# Designing a nanobody against a phage gp6-like head-tail connector protein

The target is a phage gp6-like head-tail connector protein from Hyphomicrobiales, possibly a single domain of it: MHSRVVVIAPPQPVLTATAVKAAIPALAGVADGLLDGLIAAATEEIDGPTGWLGRAIGRQTLELRCSAFPCRGEWLSLPFPPFVDVTEIAFTAPDGTDGVVASEVYRSRDGNVGLAPGKSWPAVACEPGSVRIRYRAGYEPDAVPAKVKSALALRVSELSHVGAGDPSLKKEVVEGVGSQEWERGNARPAISQAVESLLSGLKVYSL

The starting nanobody, numbered sequentially along its chain, is: DVQLQASGGGSVQAGGSLRLSCVASQNVSIFENVGWYRQVPGSQRERVALIYGSRILYAGSVEGRFTISRDNAKNSIYLQMNNLKPEDSAVYYCRASLLVDYWGQGTQVTVSS

In silico complex, binder last:
């Protein structure tokens, strides 16, 4: 089975400039608009299909695209926990027309999708993307784990040091690429062991 | 180090109104989210209303009847509860969150038919 996940509706923010300033007083003088950008950058590094954590953090809508439904009795795992719900299952029939699977045909449990009793999947074209499962994932704003928010606040602080001209972070980038990237002065520093340690228990490894 | 003091609960007949208040010991504007939650004995605590940034979220069972607001000048969070029903009877807790959560002590709301 060939599959991939795309973002249909982007994640809601999970950390505010106010919270970062309260947690890291050294950043109190940074304009909120700049902090908002750093928060977005830090969040993007871990959130959803483009991040390294393997989880959805902010509430978002994802779509799993694959070439077939699972065999009878099998359940299809939806990546990027935490799972919320399936919003739509669409398919392309063998004649090339698109359809939507009626909601009573399937059920979901803890991030897995399978057939309801006595039901069957429609026939689909044997092509990439013939099955499209749209689902919501990510934490409610009031349910984001404290260690995720702490890791993001720390990461924002790390990213802000590039703007302050931390030479050690710039040197790591310059050694790899030469003078042009040094002149840009905005390369992202490597993620610290502290950030990785806060998040290590949440990381989801792909099979 | 942040203290929340909830008040405004009481007994009221169905169809009535109550206004819950929650006073914070710190500047309430610093919290990234503030909200009201309720719990009936033997059940899980449920979110009633939440302010997060510019967004406001309500439980479906209270939407249109309850209004959450924040008054930064008074360091206070409010829940205006209109058209109360017996199933709204619970202990109501206010919550303010930065990186960690702070909870009020709760205030009892009892709605009689």
């Amino acid at each position: 089975m060939h599959s991939r996940v795309v973002v249909i509706a982007p994640p809601q923010p999970v950390l505010t400039a106010t919270a970062v300033k309260a947690a890291i007083p050294a950043l109190a003088g940074v304009a909120d608009g700049l902090l908002d950008g750093l928060i977005a950058a830090a969040t993007e590094e871990i959130d959803g299909p483009t991040g390294w954590l393997g989880r959805a953090i902010g509430r978002q809508t994802l779509e799993l695209r694959c070439s077939a439904f699972p065999c009878r009795g099998e359940w299809l795992s939806l990546p990027f926990p935490p799972f919320v719900d399936v919003t739509e299952i669409a398919f392309t029939a063998p004649d090339g027309t698109d359809g939507v699977v009626a909601s009573e045909v399937y059920r979901s449990r803890d991030g897995n999708v399978g057939l309801a009793p006595g039901k069957s999947w429609p026939a689909v074209a044997c092509e990439p993307g013939s099955v499209r499962i749209r689902y919501r994932a990510g934490y409610e704003p009031d349910a984001v784990p404290a260690k995720v928010k702490s890791a993001l606040a720390l990461r924002v602080s790390e990213l802000s040091h590039v703007g302050a001209g931390d030479p050690s972070l710039k040197k790591e980038v310059v050694e790899g690429v030469g003078s042009q990237e040094w002149e840009r002065g905005n390369a992202r520093p490597a993620i610290s062991q502290a950030v990785e340690s806060l998040l290590s228990g949440l990381k989801v490894y792909s099979l | 180090d942040v203290q929340l003091q909830a008040s405004g609960g009481g007994s009221v007949q169905a169809g009535g109104s109550l206004r819950l208040s929650c006073v914070a010991s710190q500047n309430v504007s610093i919290f990234e989210n503030v909200g009201w939650y309720r719990q009936v004995p033997g059940s899980q605590r449920e979110r009633v209303a939440l302010i997060y940034g510019s967004r406001i979220l309500y439980a479906g069972s209270v939407e249109g009847r309850f209004t959450i607001s924040r008054d930064n000048a008074k360091n206070s969070i409010y829940l205006q509860m209109n058209n109360l029903k017996p199933e709204d009877s619970a202990v109501y807790y206010c919550r303010a969150s930065l990186l960690v959560d702070y909870w009020g002590q709760g205030t009892q709301v009892t709605v009689s038919s």

Every structure and binding outcome here comes from computational prediction, and nothing has been measured.

## The target loops around D142 and P13

The first variant is L50F+R95L. In the starting nanobody, L50 of CDR2 rests against target D142, while R95 of CDR3 touches that aspartate and hydrogen-bonds to its backbone. The pair is predicted to be strongly deleterious, and the model cannot place the binder reliably. Leucine has no side-chain hydrogen-bond donor or charge to offer an acidic loop, which is a plausible cause, although the larger ring at 50 may contribute.

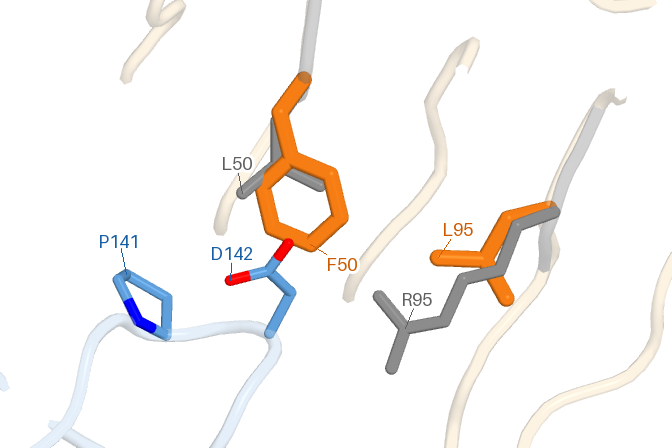
L50F+R95L laid onto the starting pose near target P141 and D142, with old side chains in gray, new ones in orange and target residues in blue. Here and below, any dashes link polar atoms that lie close in one sampled model; only those that persist from model to model count as bonds in the text.

Next comes N33R+Y52M. N33 in CDR1 only grazes target P141 and D142, whereas Y52 in CDR2 lies against target P13, V14 and P141 and hydrogen-bonds to the P13 and V14 backbone. Computed binding goes down sharply, with no dependable binding geometry. A flexible methionine may replace the flat ring poorly, or arginine may crowd position 33.

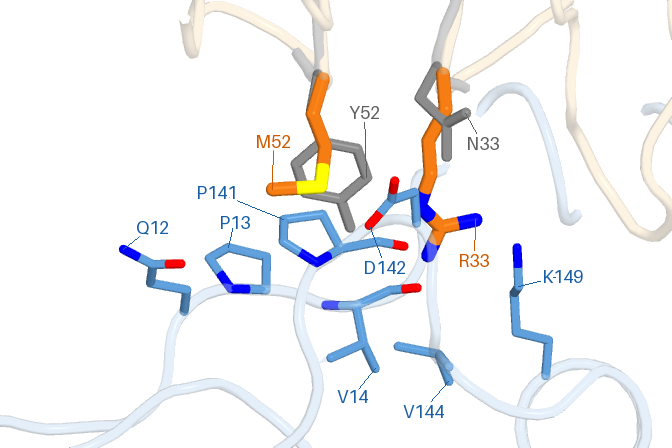
N33R+Y52M laid onto the starting pose, near target P13, V14, P141 and D142.

Y52K+L98F changes the same tyrosine along with CDR3's L98, which touches helical target residues A19 and A22 and hydrogen-bonds through its backbone to target K149. The variant is predicted to bind far worse, and its placement is uncertain. Lysine brings a charge to a proline-rich patch, and phenylalanine adds bulk against a helix. Either could be responsible.

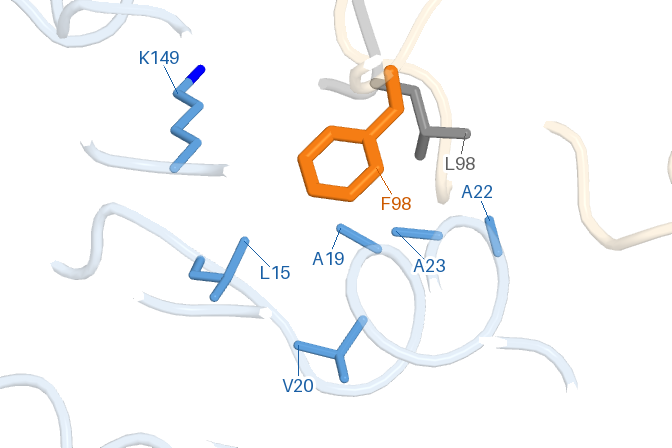
L98F beside target A19, A22 and K149.

Y52R+L98V again replaces the ring beside target P13 and the leucine beside target A19. Predicted affinity decreases steeply, and no convincing complex forms in the model. Because a smaller residue at 98 does no better than a larger one, suspicion falls on the shared loss of Y52, though neither variant isolates it.

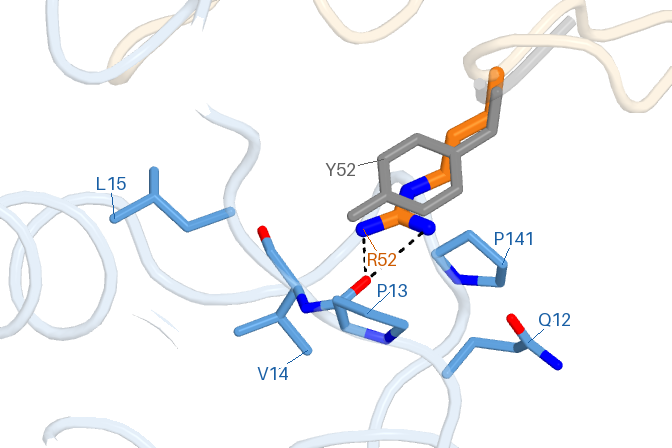
Y52R beside target P13, V14 and P141.

E32D+Y52R pairs that arginine with a change in CDR1, where E32 touches target T16 and A19 and forms a salt bridge with target K149. This is predicted to be severely damaging, again without a trustworthy pose. Aspartate keeps the charge but may fall short of the lysine, although the loss of Y52 could be explanation enough. The starting design remains the running best.

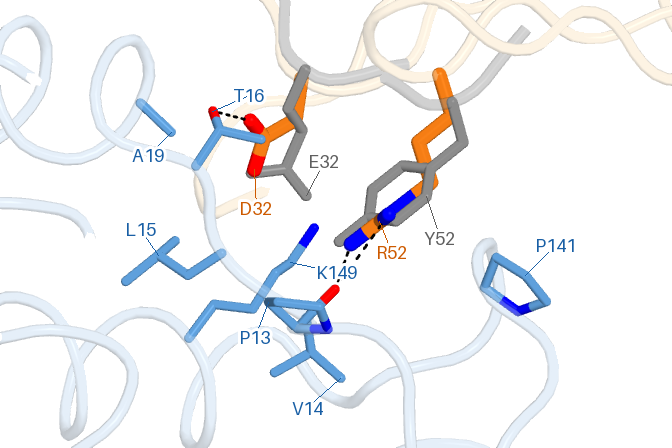
E32D+Y52R with target P13, T16, P141 and K149.

## The helical face around A19 and K149

L99Y alters a CDR3 leucine that sits against target A23 and K149. Predicted affinity increases greatly, and the variant becomes the running best. Y99 keeps both contacts, extends to target A19 and S150, and hydrogen-bonds to the A19 backbone. Small alanine and serine side chains probably leave room for a ring, whose hydroxyl can then reach the main chain. Meanwhile, Y52 gains target T16 but loses its P13 hydrogen bond and its close fit against V14, and the binder's R55 eases away from target Q12.

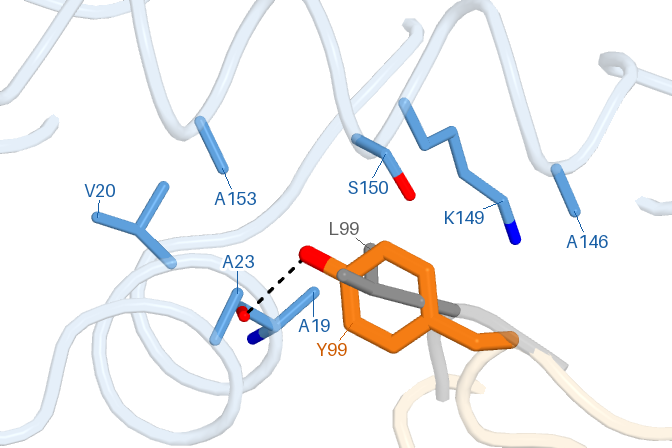
L99Y among target A19, A23, K149 and S150.

G53A+Y99R replaces a CDR2 glycine that skims target T16, together with the new tyrosine between target A19 and K149. The combination is predicted to be highly deleterious, leaving the binder with no settled position. Arginine would put a positive charge next to K149, while alanine might strain a turn that relies on glycine.

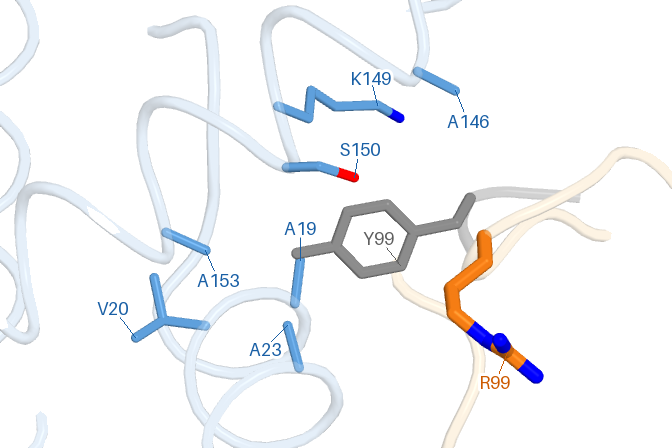
Y99R laid onto the running best's pose, near target A19, A23 and K149.

Y52L+Y99D exchanges two tyrosines. In the running best, Y52 touches target P13, T16 and P141 and hydrogen-bonds to the V14 and L15 backbone, while Y99 spans the helical face. Computed binding falls a long way, and the model finds no reliable arrangement. Aspartate might seem a natural partner for target K149, but any attraction apparently cannot make up for losing both rings.

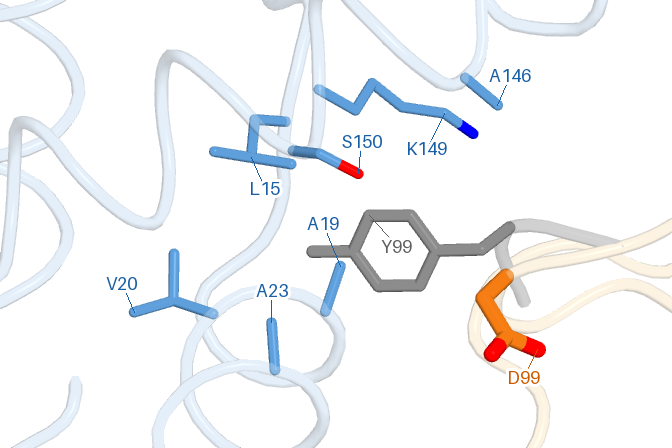
Y99D laid onto the running best's pose, near target A19, K149 and S150.

## The rim near Q12 and T18

F31Y+R55A concerns peripheral residues: F31 in CDR1 brushes target T18, and R55 in CDR2 now only brushes target Q12, P13 and P141. The variant is predicted to bind much worse. Neither new residue holds a lasting contact, and the binder's L57 loses target P141, although L98 recovers its backbone hydrogen bond to target K149. These modest shifts do not explain so large a drop.

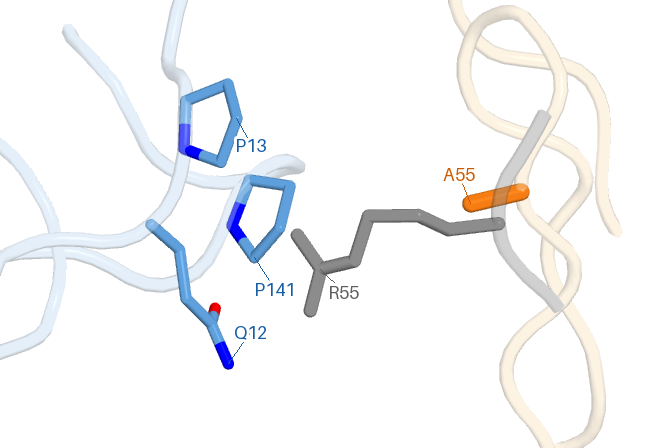
R55A near target Q12, P13 and P141.

G53H+R55Q changes the same arginine and the glycine that skims target T16. Predicted affinity decreases markedly. H53 merely grazes target Q12 and P13, and Q55 finds no steady partner. The binder's S97 gains a hydrogen bond to target K149 and R95 sits closer to target D142, but Y52 loses its backbone hydrogen bonds and its contact with T16. The mutations may therefore disturb how CDR2 presents its ring.

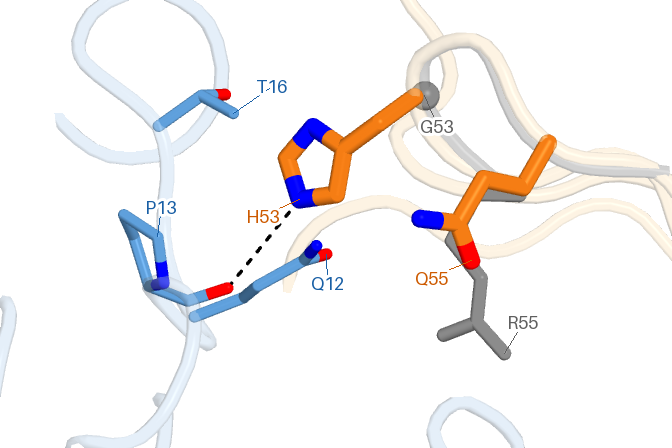
G53H+R55Q near target Q12, P13 and T16, with the old binder laid onto the new pose.

## The D142 loop and the P13–T16 stretch

R95Q+Y99H acts on both ends of CDR3's contact area. R95 now forms a salt bridge with target D142 as well as bonding to its backbone, and Y99 hydrogen-bonds to target A19. The pair is predicted to be very damaging, and the pose becomes unreliable. Glutamine cannot form the salt bridge, and histidine lacks tyrosine's reach, so both sites may suffer.

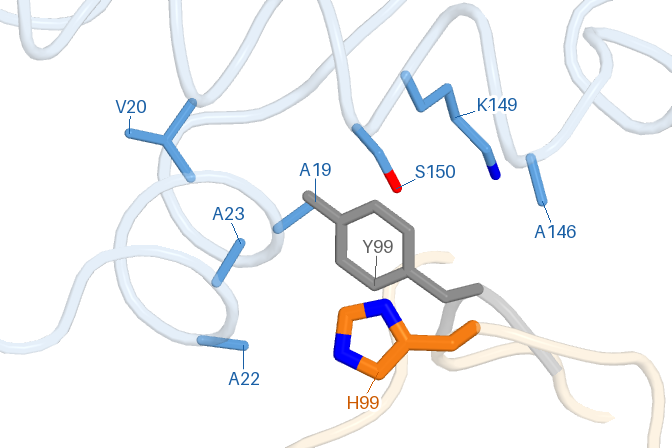
Y99H laid onto the running best's pose, near target A19, A23, K149 and S150.

Y52F removes only the hydroxyl from the ring that touches target P13, T16 and P141 and hydrogen-bonds to the V14 and L15 backbone. It is predicted to be neutral, so the running best is unchanged. F52 lies along target P13 through T16 and against P141. Elsewhere, N33 settles against target D142 and L98 bonds to K149. The hydroxyl appears dispensable, which suggests that the ring is what this site values.

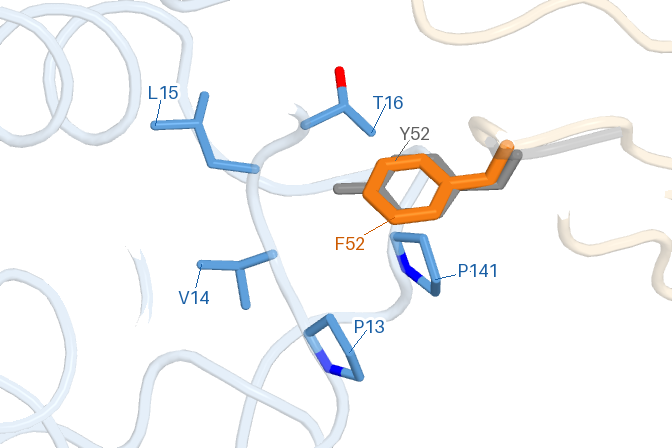
Y52F beside target P13, V14, L15, T16 and P141.

L50Y+Y52F repeats that mutation and also replaces the leucine resting on target D142. The combination is predicted to be beneficial, and both mutations join the running best. Y50 covers target P141 as well as D142, and F52 keeps its broad contact. Around them, N33 meets target D142 and R55 meets P13, L57 leaves P141, and the framework's R47 trades its salt bridge with target E140 for simple contact.

Since Y52F alone is neutral, the gain probably comes from L50Y or from the pairing, perhaps because a ring covers proline well. This also makes R95L the likelier problem in L50F+R95L.

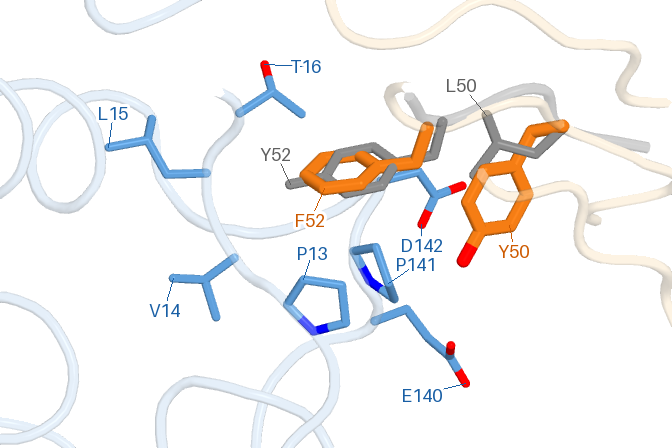
L50Y+Y52F with target P13 through T16, P141 and D142.

F52P+R95K replaces the ring along target P13 through T16 and the arginine that grips target D142. Computed binding goes down drastically, with no credible pose. Proline offers less surface and constrains the backbone, while lysine keeps the charge but lacks arginine's spread of hydrogen-bond donors. Their effects cannot be separated here.

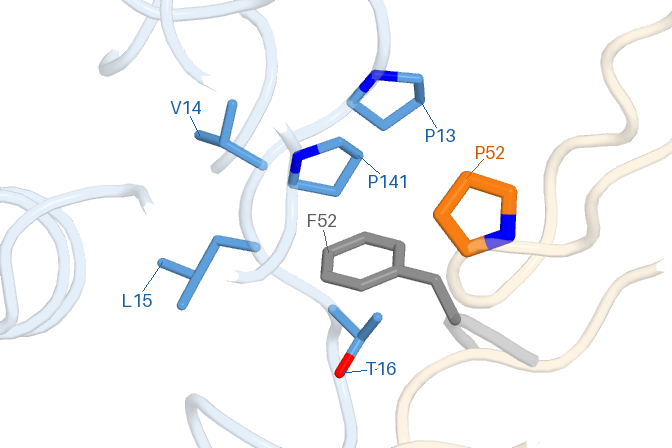
F52P beside target P13, V14, L15, T16 and P141.

## The A19–A23 helix and the edge of D142

L98N puts a polar side chain where leucine touches target A19 and A22. It is predicted to be tolerated, with essentially no change, and is not carried forward. N98 keeps A19 and hydrogen-bonds through its backbone to target K149, while R55 slips off target P13. Leucine's hydrophobic contact seems to matter little, or to be offset by that bond.

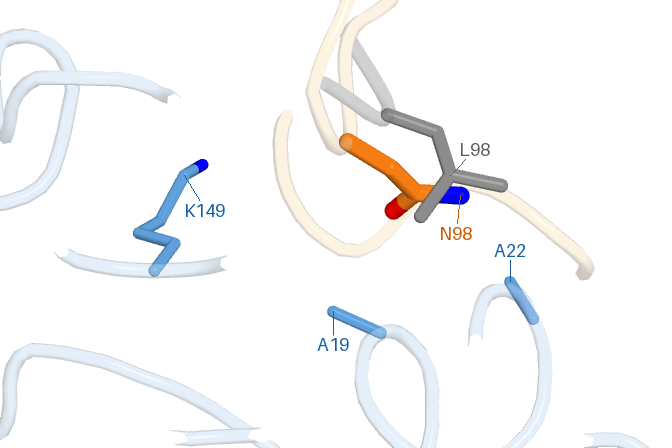
L98N near target A19, A22 and K149.

Y99L restores the original leucine in place of the tyrosine that touches target A19, A23 and K149 and bonds to the A19 backbone. The variant is predicted to bind worse and is set aside. L99 reaches only target A22 and A23. Although R55 gains a hydrogen bond to target Q12 and L98 meets T18, both F52 and R55 lose P13. The reversal supports the idea that tyrosine helps by bridging the two helical segments.

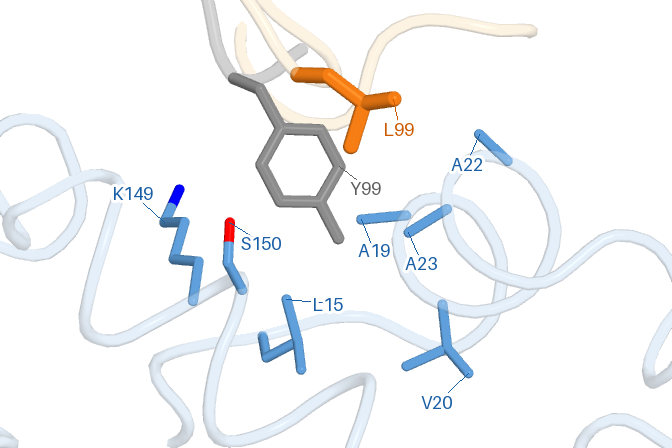
Y99L near target A19, A22, A23 and K149.

N33T+L98N changes the asparagine now resting against target D142 and the leucine against target A19 and A22. It is predicted to be advantageous and becomes the running best. T33 makes only glancing contact with D142, and N98 retains just a backbone hydrogen bond to target K149. L98N alone is neutral, which points to N33T or the combination, but the contacts do not explain the gain.

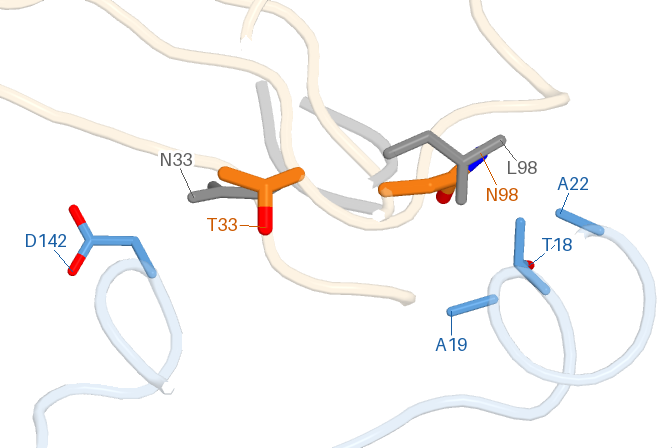
N33T+L98N near target T18, A19, A22 and D142.

## What the target wants from a binder

The best design overall carries N33T+L50Y+Y52F+L98N+L99Y. It is predicted to bind far better than the start, with a confidently modelled interface.

Its sequence is: DVQLQASGGGSVQAGGSLRLSCVASQNVSIFETVGWYRQVPGSQRERVAYIFGSRILYAGSVEGRFTISRDNAKNSIYLQMNNLKPEDSAVYYCRASNYVDYWGQGTQVTVSS

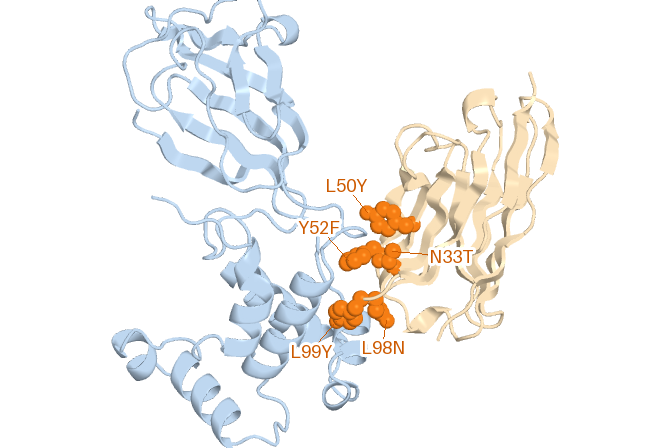
The final complex, with the target in pale blue, the binder in pale orange and the side chains that differ from the start as orange spheres.

The predictions favor aromatic rings at three binder positions. Tyrosine at 99 has the clearest support, spanning target A19, A23, K149 and S150 and bonding to the A19 backbone. Position 52 accepts phenylalanine or tyrosine against target P13 through T16 and P141. Tyrosine at 50 covers target P141 and D142, though its benefit is seen only alongside F52.

The modelled interface also pairs complementary charges. Target D142 takes salt bridges from the binder's R47 and R95 and a hydrogen bond from Y37, while the binder's E32 pairs with target K149 and hydrogen-bonds to T16. None of these binder residues is tested alone, and Y37 and R47 are never mutated. At the margins, the predictions favor threonine at 33 together with asparagine at 98, where the remaining contact is through the backbone.

The predictions argue against non-aromatic residues at 52, replacing Y99 or R95, and altering G53 or R55 despite their light contacts. Apart from the comparison of tyrosine and leucine at 99, these warnings rest on paired mutations, so the blame for any one change remains an inference.